Engineer: The surface this nanobody covers on acylphosphatase is made of loops, neighbouring strands and part of a helix.

Target: MFIYFPFRFSSLLLVLFTLSMGSLKLLSTEFEVYGIVQGVFFRKYTQQEATRLGLKGWCMNTQAGTVKGVLEGDANKVADMKTWLQTKGSPQSRIDKTEFKNEKEIQKLTFDDFKIKR

Starting binder: QVQLQESGGGLVAAGGSLRLSCAASGNTSNIFLTGWYRQAPGKERELVASIMSNGYTIYADSVKGRFTISRDNAKNTVYLAMASLKPEDTAVYYCAAAEWSDDFDNIGDPSEYNYWGQGTQVTVSS

Modelled complex:
């Protein structure tokens, strides 16, 4: 075995090792979605999409007719979920705007799943 | 409680127009949603149009561009303006209202509505 393992063993192993040892950036953000978002299964689809992305938190209906909640998870997946909350939603929904507040880096998750909260 | 009274139904030729009214009385302070359902003979009740307390409106695909729902808050009355009527619009039209609930999921589910009117017949002749 040579001192260098650039193509066969050491380079691939180093890449796999660094990927497995890499730190994840975890974010937390609050959200509120405005539009036709109650009575259109928006919370169900939000839970489904957040769960698919491995995100944790909760969402709920408000008396103002909005859906609000919290997202926690991998920064890239939080970014994907923010896009979904701004542009897609449930099939029958219409999203007029989505606000995000108190976005911050966190050191560990505070939720173990994504729930519909009452 | 809340009582709903529909008016404005009748017989109209195809291509014609009608305006339905739904007057609400009683304690309406917790009403989140008022809307119109219709039921043709032998069919299930189906959502036509709804208006939320915040002013957002929803329409069934079959009536988009032909029907308009609106509200007069001073009169506690919701209107359904129906234009370009077709024979398939023939049905009994019901006003329905739902109170706000943290569990409200499905605007199209009649069981989620708390109050119903008696219905008004709309007949569109060909």
């Amino acid at each position: 075995m040579f001192i260098y393992f650039p193509f066969r063993f050491s380079s691939l192993l180093l890449v796999l090792f660094t990927l497995s040892m890499g730190s994840l950036k975890l974010l937390s953000t609050e959200f509120e979605v405005y539009g036709i978002v109650q009575g259109v299964f928006f919370r169900k689809y939000t839970q489904q999409e957040a769960t698919r992305l491995g995100l944790k938190g909760w969402c709920m209906n408000t008396q103002a007719g909005t859906v609000k909640g919290v997202l926690e998870g991998d920064a890239n997946k939080v970014a994907d979920m923010k896009t979904w909350l701004q542009t897609k939603g449930s099939p029958q929904s219409r999203i007029d705007k989505t606000e995000f507040k108190n976005e911050k880096e966190i050191q560990k998750l505070t939720f173990d799943d994504f729930k519909i909260k009452r | 409680q809340v009582q709903l009274q529909e008016s404005g139904g009748g017989l109209v030729a195809a291509g014609g127009s009608l305006r339905l009214s739904c007057a609400a009385s009683g304690n309406t302070s917790n009403i989140f949603l008022t809307g119109w359902y219709r039921q043709a003979p032998g069919k299930e009740r189906e959502l036509v149009a709804s208006i939320m307390s915040n002013g957002y409106t929803i329409y069934a695909d079959s009536v988009k561009g032909r029907f308009t729902i609106s509200r007069d808050n001073a009169k506690n009355t919701v209107y359904l303006a129906m234009a370009s009527l077709k024979p398939e619009d023939t049905a009994v039209y019901y006003c329905a209202a739902a109170e706000w609930s943290d569990d409200f999921d499905n605007i199209g589910d009649p069981s989620e509505y708390n109050y119903w009117g008696q219905g008004t017949q709309v007949t569109v002749s060909s």

Analyst: All structures and outcomes here are computed, with no experimental support. Numbering runs sequentially along each chain, not by an antibody scheme.

Engineer: In the model, do F32L and D105H together tighten or loosen the complex?

Analyst: They loosen it greatly. Binder Phe32 originally rests against target Gln38 and Gly65, while binder Asp105 forms a salt bridge with target Arg43. No reliable pose emerges afterwards, so losing the ring, the negative charge or both may be responsible.

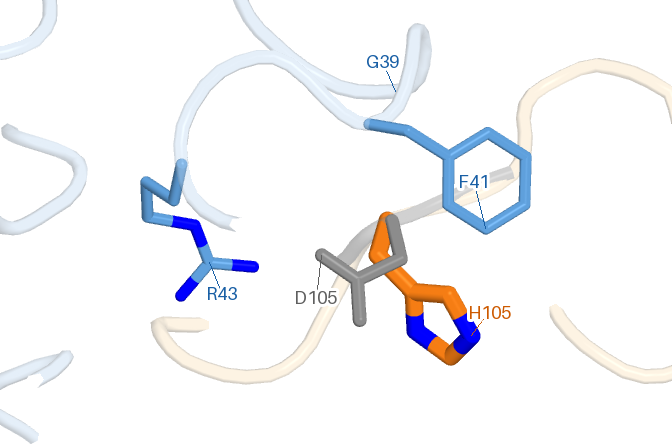
D105H beside target Gly39, Phe41 and Arg43, with the old side chain gray, the new one orange and target residues blue. These views use one predicted model apiece and draw its polar contacts as dashes; only those that persist from model to model count as bonds in the text.

Engineer: Would you expect N54D to help the starting binder engage?

Analyst: No, it should hinder engagement severely. Asn54 in CDR2 only grazes target Ala64 and Gly65, yet with aspartate the binder cannot be placed confidently. A charge may be costly beside that uncharged patch.

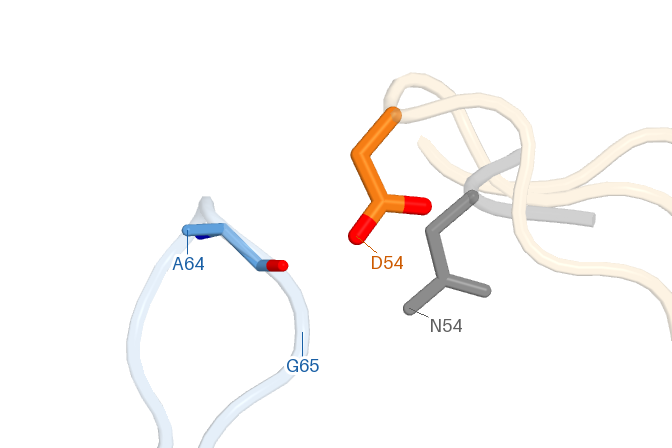
N54D with target Ala64 and Gly65.

Engineer: How would M52Y change the interaction?

Analyst: It is predicted to strengthen it, and is carried forward. Methionine in CDR2 merely brushes target Ile36 and Gln38. Tyrosine packs against Ile36 and hydrogen-bonds to the Gln38 backbone, suggesting that a ring with a polar tip suits this spot. Binder Asp103 also gains a salt bridge to target Arg43.

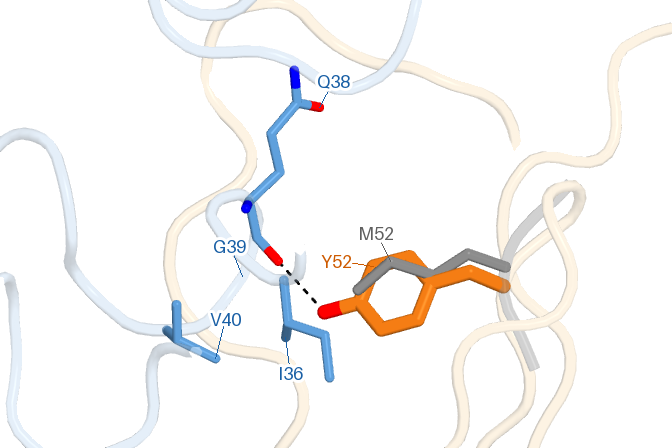
M52Y with target Ile36, Gln38, Gly39 and Val40.

Engineer: Is it true that F32V would impair recognition?

Analyst: True, predicted recognition suffers. Phenylalanine in CDR1 reaches target Gln38 and Gly65, whereas valine, probably too short, makes no lasting contact. New packing between binder Phe104 and target Gln38 does not compensate.

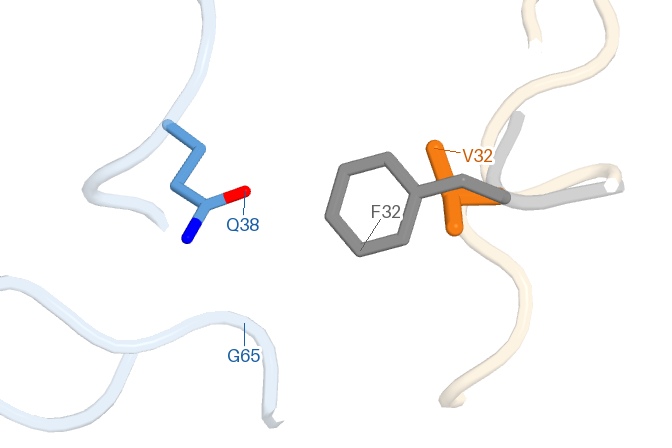
F32V with target Gln38 and Gly65.

Engineer: Does the F104L variant outperform the best design so far?

Analyst: Yes, it is predicted to bind better, and the mutation stays. Both CDR3 residues touch target Gly39 and use their backbone to hydrogen-bond with target Arg43 and Asn61. Leucine also packs against target Gln38, so its smaller, branched shape may fit this loop better.

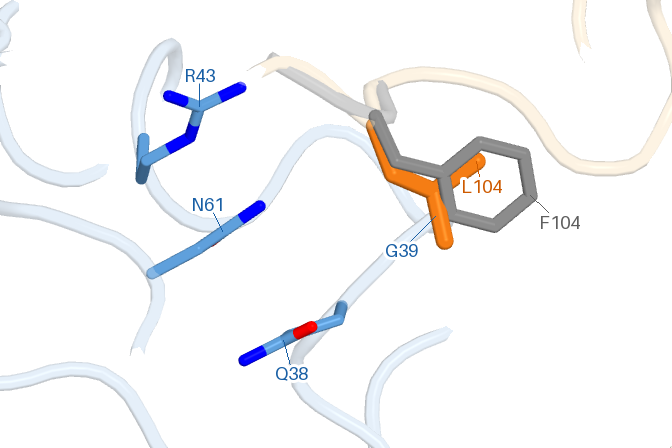
F104L with target Gln38, Gly39, Arg43 and Asn61.

Engineer: Do F32V, Y56N and D103Y tighten or loosen the modelled complex?

Analyst: They loosen it greatly. Binder Val32 only skims target Gln38. Binder Asn56 hydrogen-bonds to target Gly35 and Arg94, but loses tyrosine's bond to target Asp96 and much of its packing. Binder Tyr103 still touches target Arg118, without aspartate's salt bridge. Other contacts shift too, so the blame cannot be divided, though F32V also hurts alone.

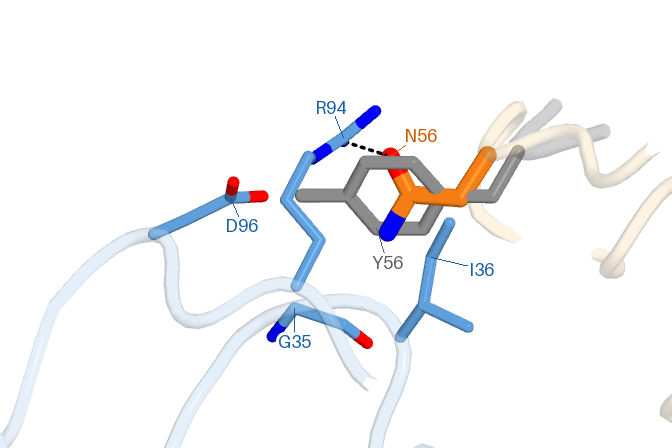
Y56N with target Gly35, Ile36, Arg94 and Asp96.

Engineer: Would you expect Y52L to help engagement?

Analyst: No, it should hinder it. Leucine keeps neither tyrosine's packing against target Ile36 nor its bond to the target Gln38 backbone, and binder Leu104 loses Gln38 too. As with methionine, hydrophobicity alone seems insufficient.

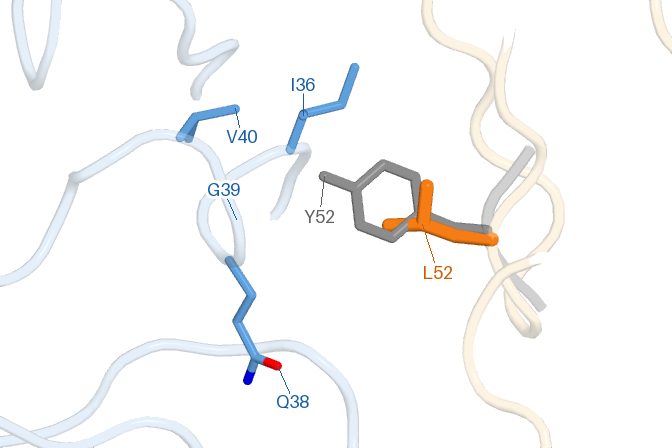
Y52L with target Ile36, Gln38, Gly39 and Val40.

Engineer: How would Y56F, I58V and I107F change the interaction?

Analyst: They are predicted to weaken it. Lacking the hydroxyl, binder Phe56 loses target Asp96 while keeping its other packing. Binder position 58 stays marginal. Binder Phe107 retains the backbone bond to target Gly39 but shifts its packing from there to target Val40. The missing hydrogen bond is a plausible cause, though not isolated.

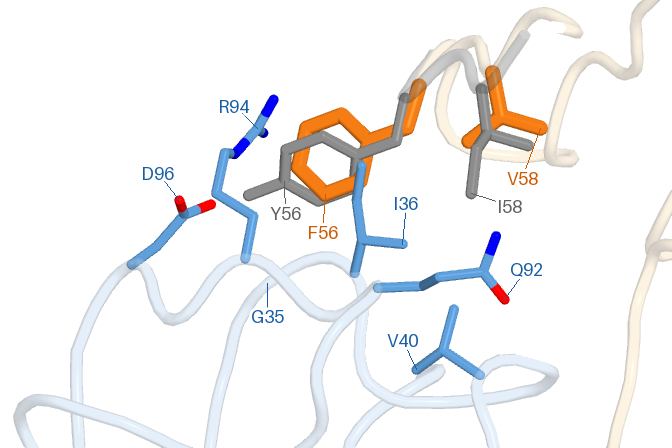
Y56F and I58V with target Gly35, Ile36, Val40, Gln92, Arg94 and Asp96.

Engineer: Is it true that L104Y with N106R would impair recognition?

Analyst: True, and severely in the prediction. Binder Tyr104 keeps the backbone bonds but loses leucine's packing against target Gln38, resembling the earlier phenylalanine. Binder Arg106 lies against target Phe41, as asparagine does. Its positive charge may be unwelcome on this arginine-bearing surface, but the contacts hardly explain so large a drop.

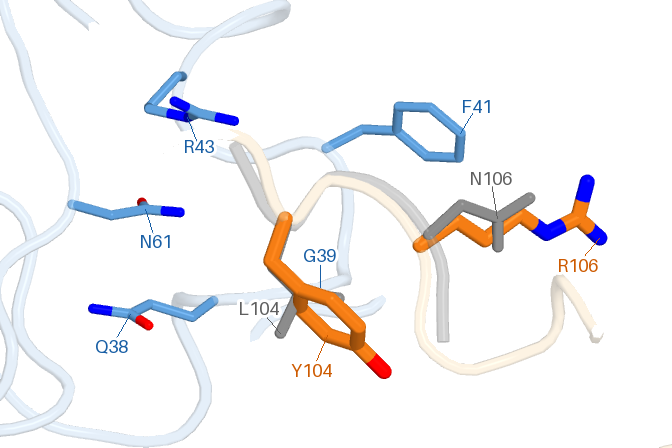
L104Y and N106R with target Gln38, Gly39, Phe41, Arg43 and Asn61.

Engineer: Does the variant with W100L, D103E and I107S outperform the best design so far?

Analyst: No, its predicted binding is far worse. Beforehand, binder Trp100 lies across target Asn61, Thr62 and Gln63 and hydrogen-bonds to target Gln38 and Thr62. Binder Asp103 pairs with target Arg118, and binder Ile107 holds target Gly39. The variant has no dependable pose, leaving the individual effects unresolved.

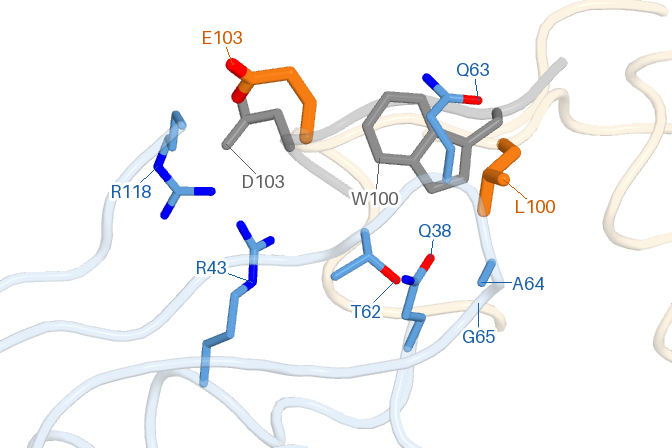
W100L and D103E with target Gln38, Arg43, Thr62, Gln63 and Arg118.

Engineer: Does D102N tighten or loosen the complex?

Analyst: Neither; modelled binding is about the same, and binder Asp102 stays. Asparagine loses the backbone bond to target Arg43, and binder Trp100 loses hydrogen bonds. Gains elsewhere, including a salt bridge from binder Asp105 to target Arg118, may offset this.

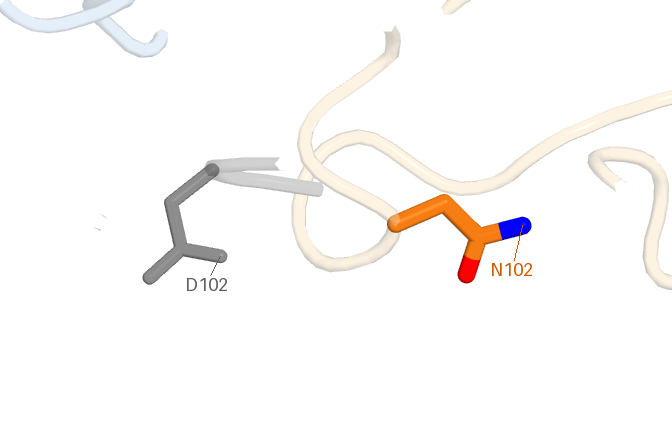
D102N, with the old binder laid onto the new pose and no target residue close enough to draw.

Engineer: Would you expect N54G to help engagement?

Analyst: No, predicted engagement seems unaffected, so the best design so far stands. Neither asparagine nor glycine contacts the target steadily here. The earlier aspartate penalty therefore probably reflects added charge more than the loss of asparagine.

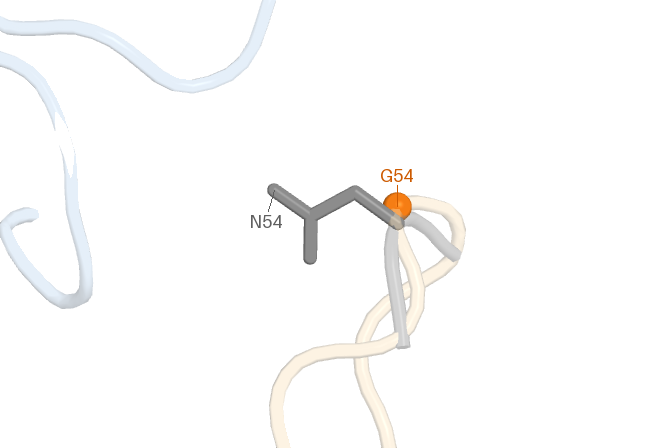
N54G, with no target residue close enough to draw.

Engineer: How would N54G together with D102P change the interaction?

Analyst: They are predicted to strengthen it, and both are kept. Binder Gly54 still makes no steady contact, while binder Pro102 keeps the backbone bond to target Arg43 and adds one to target Asn61. Since N54G alone is neutral, proline likely drives the gain, perhaps by stiffening CDR3 in a suitable shape.

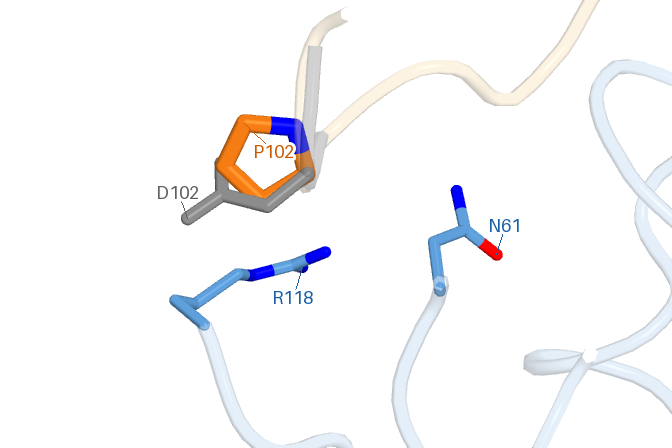
D102P with target Asn61 and Arg118.

Engineer: Is it true that P102E with L104Q would impair recognition?

Analyst: True, predicted recognition falls sharply. Both positions keep their backbone bonds, and binder Glu102 adds contact with target Arg118. However, polar Gln104 in the binder loses leucine's packing against target Gln38 and Gly39. Lost packing and lost proline rigidity could both contribute.

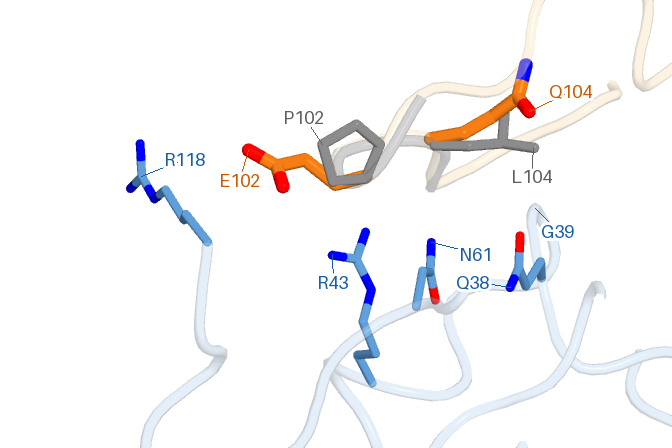
L104Q and P102E with target Gln38, Gly39, Arg43, Asn61 and Arg118.

Engineer: Does the variant with I58Y, A98I and D105T outperform the best design so far?

Analyst: Yes, predicted binding improves, and all three are kept. Binder Thr105 preserves the backbone bonds to target Val40 and Phe41 and the packing against Phe41, while a hydrogen bond replaces the salt bridge to target Arg43. Binder position 58 still only grazes the target, and 98 still has no steady contact. These contacts do not explain the gain.

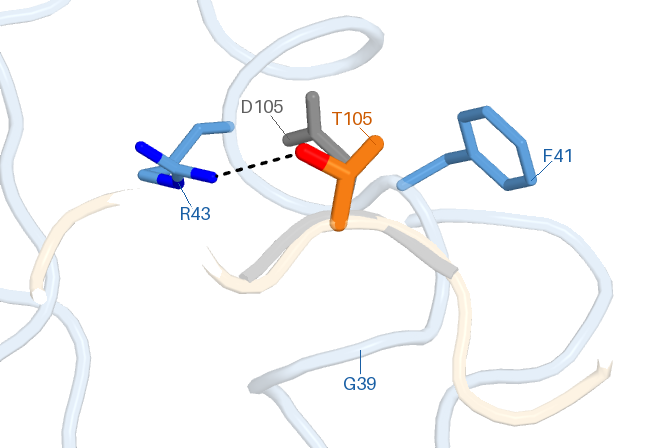
D105T with target Gly39, Phe41 and Arg43.

Engineer: Which design is best overall?

Analyst: The one carrying M52Y, N54G, I58Y, A98I, D102P, F104L and D105T, which has a confident modelled interface and far better predicted binding than the start.

Final binder: QVQLQESGGGLVAAGGSLRLSCAASGNTSNIFLTGWYRQAPGKERELVASIYSGGYTYYADSVKGRFTISRDNAKNTVYLAMASLKPEDTAVYYCAAIEWSPDLTNIGDPSEYNYWGQGTQVTVSS

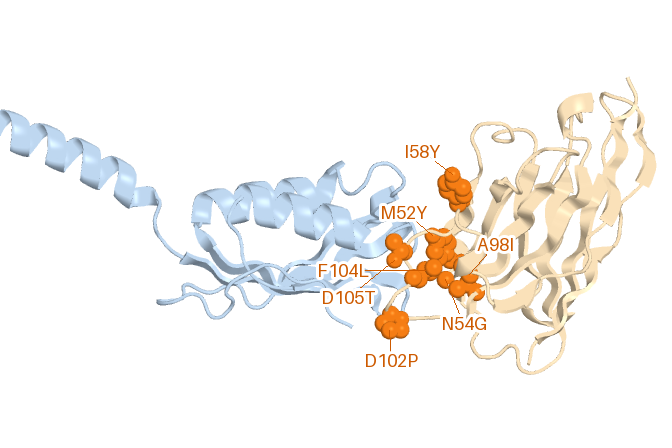
The whole final complex, with the target pale blue, the binder pale orange and side chains that differ from the start as orange spheres.

Engineer: What does this target want from a binder?

Analyst: The predictions favor aromatic binder residues around target Ile36 and Gln38: phenylalanine at 32, tyrosine at 52 and probably tyrosine at 56, whose hydroxyl can reach target Asp96. In CDR3, they favor proline at 102 and leucine at 104, within a stretch whose backbone bonds to target Gly39, Val40, Phe41, Arg43 and Asn61. Binder Trp100 and Ile107 for packing, and Asp103 for its charge, look worth keeping, although they change only in combinations. Position 105 need not be acidic.

In the binder, the predictions argue against aspartate at 54, a small side chain at 32 and leucine at 52, and less certainly against tyrosine or glutamine at 104.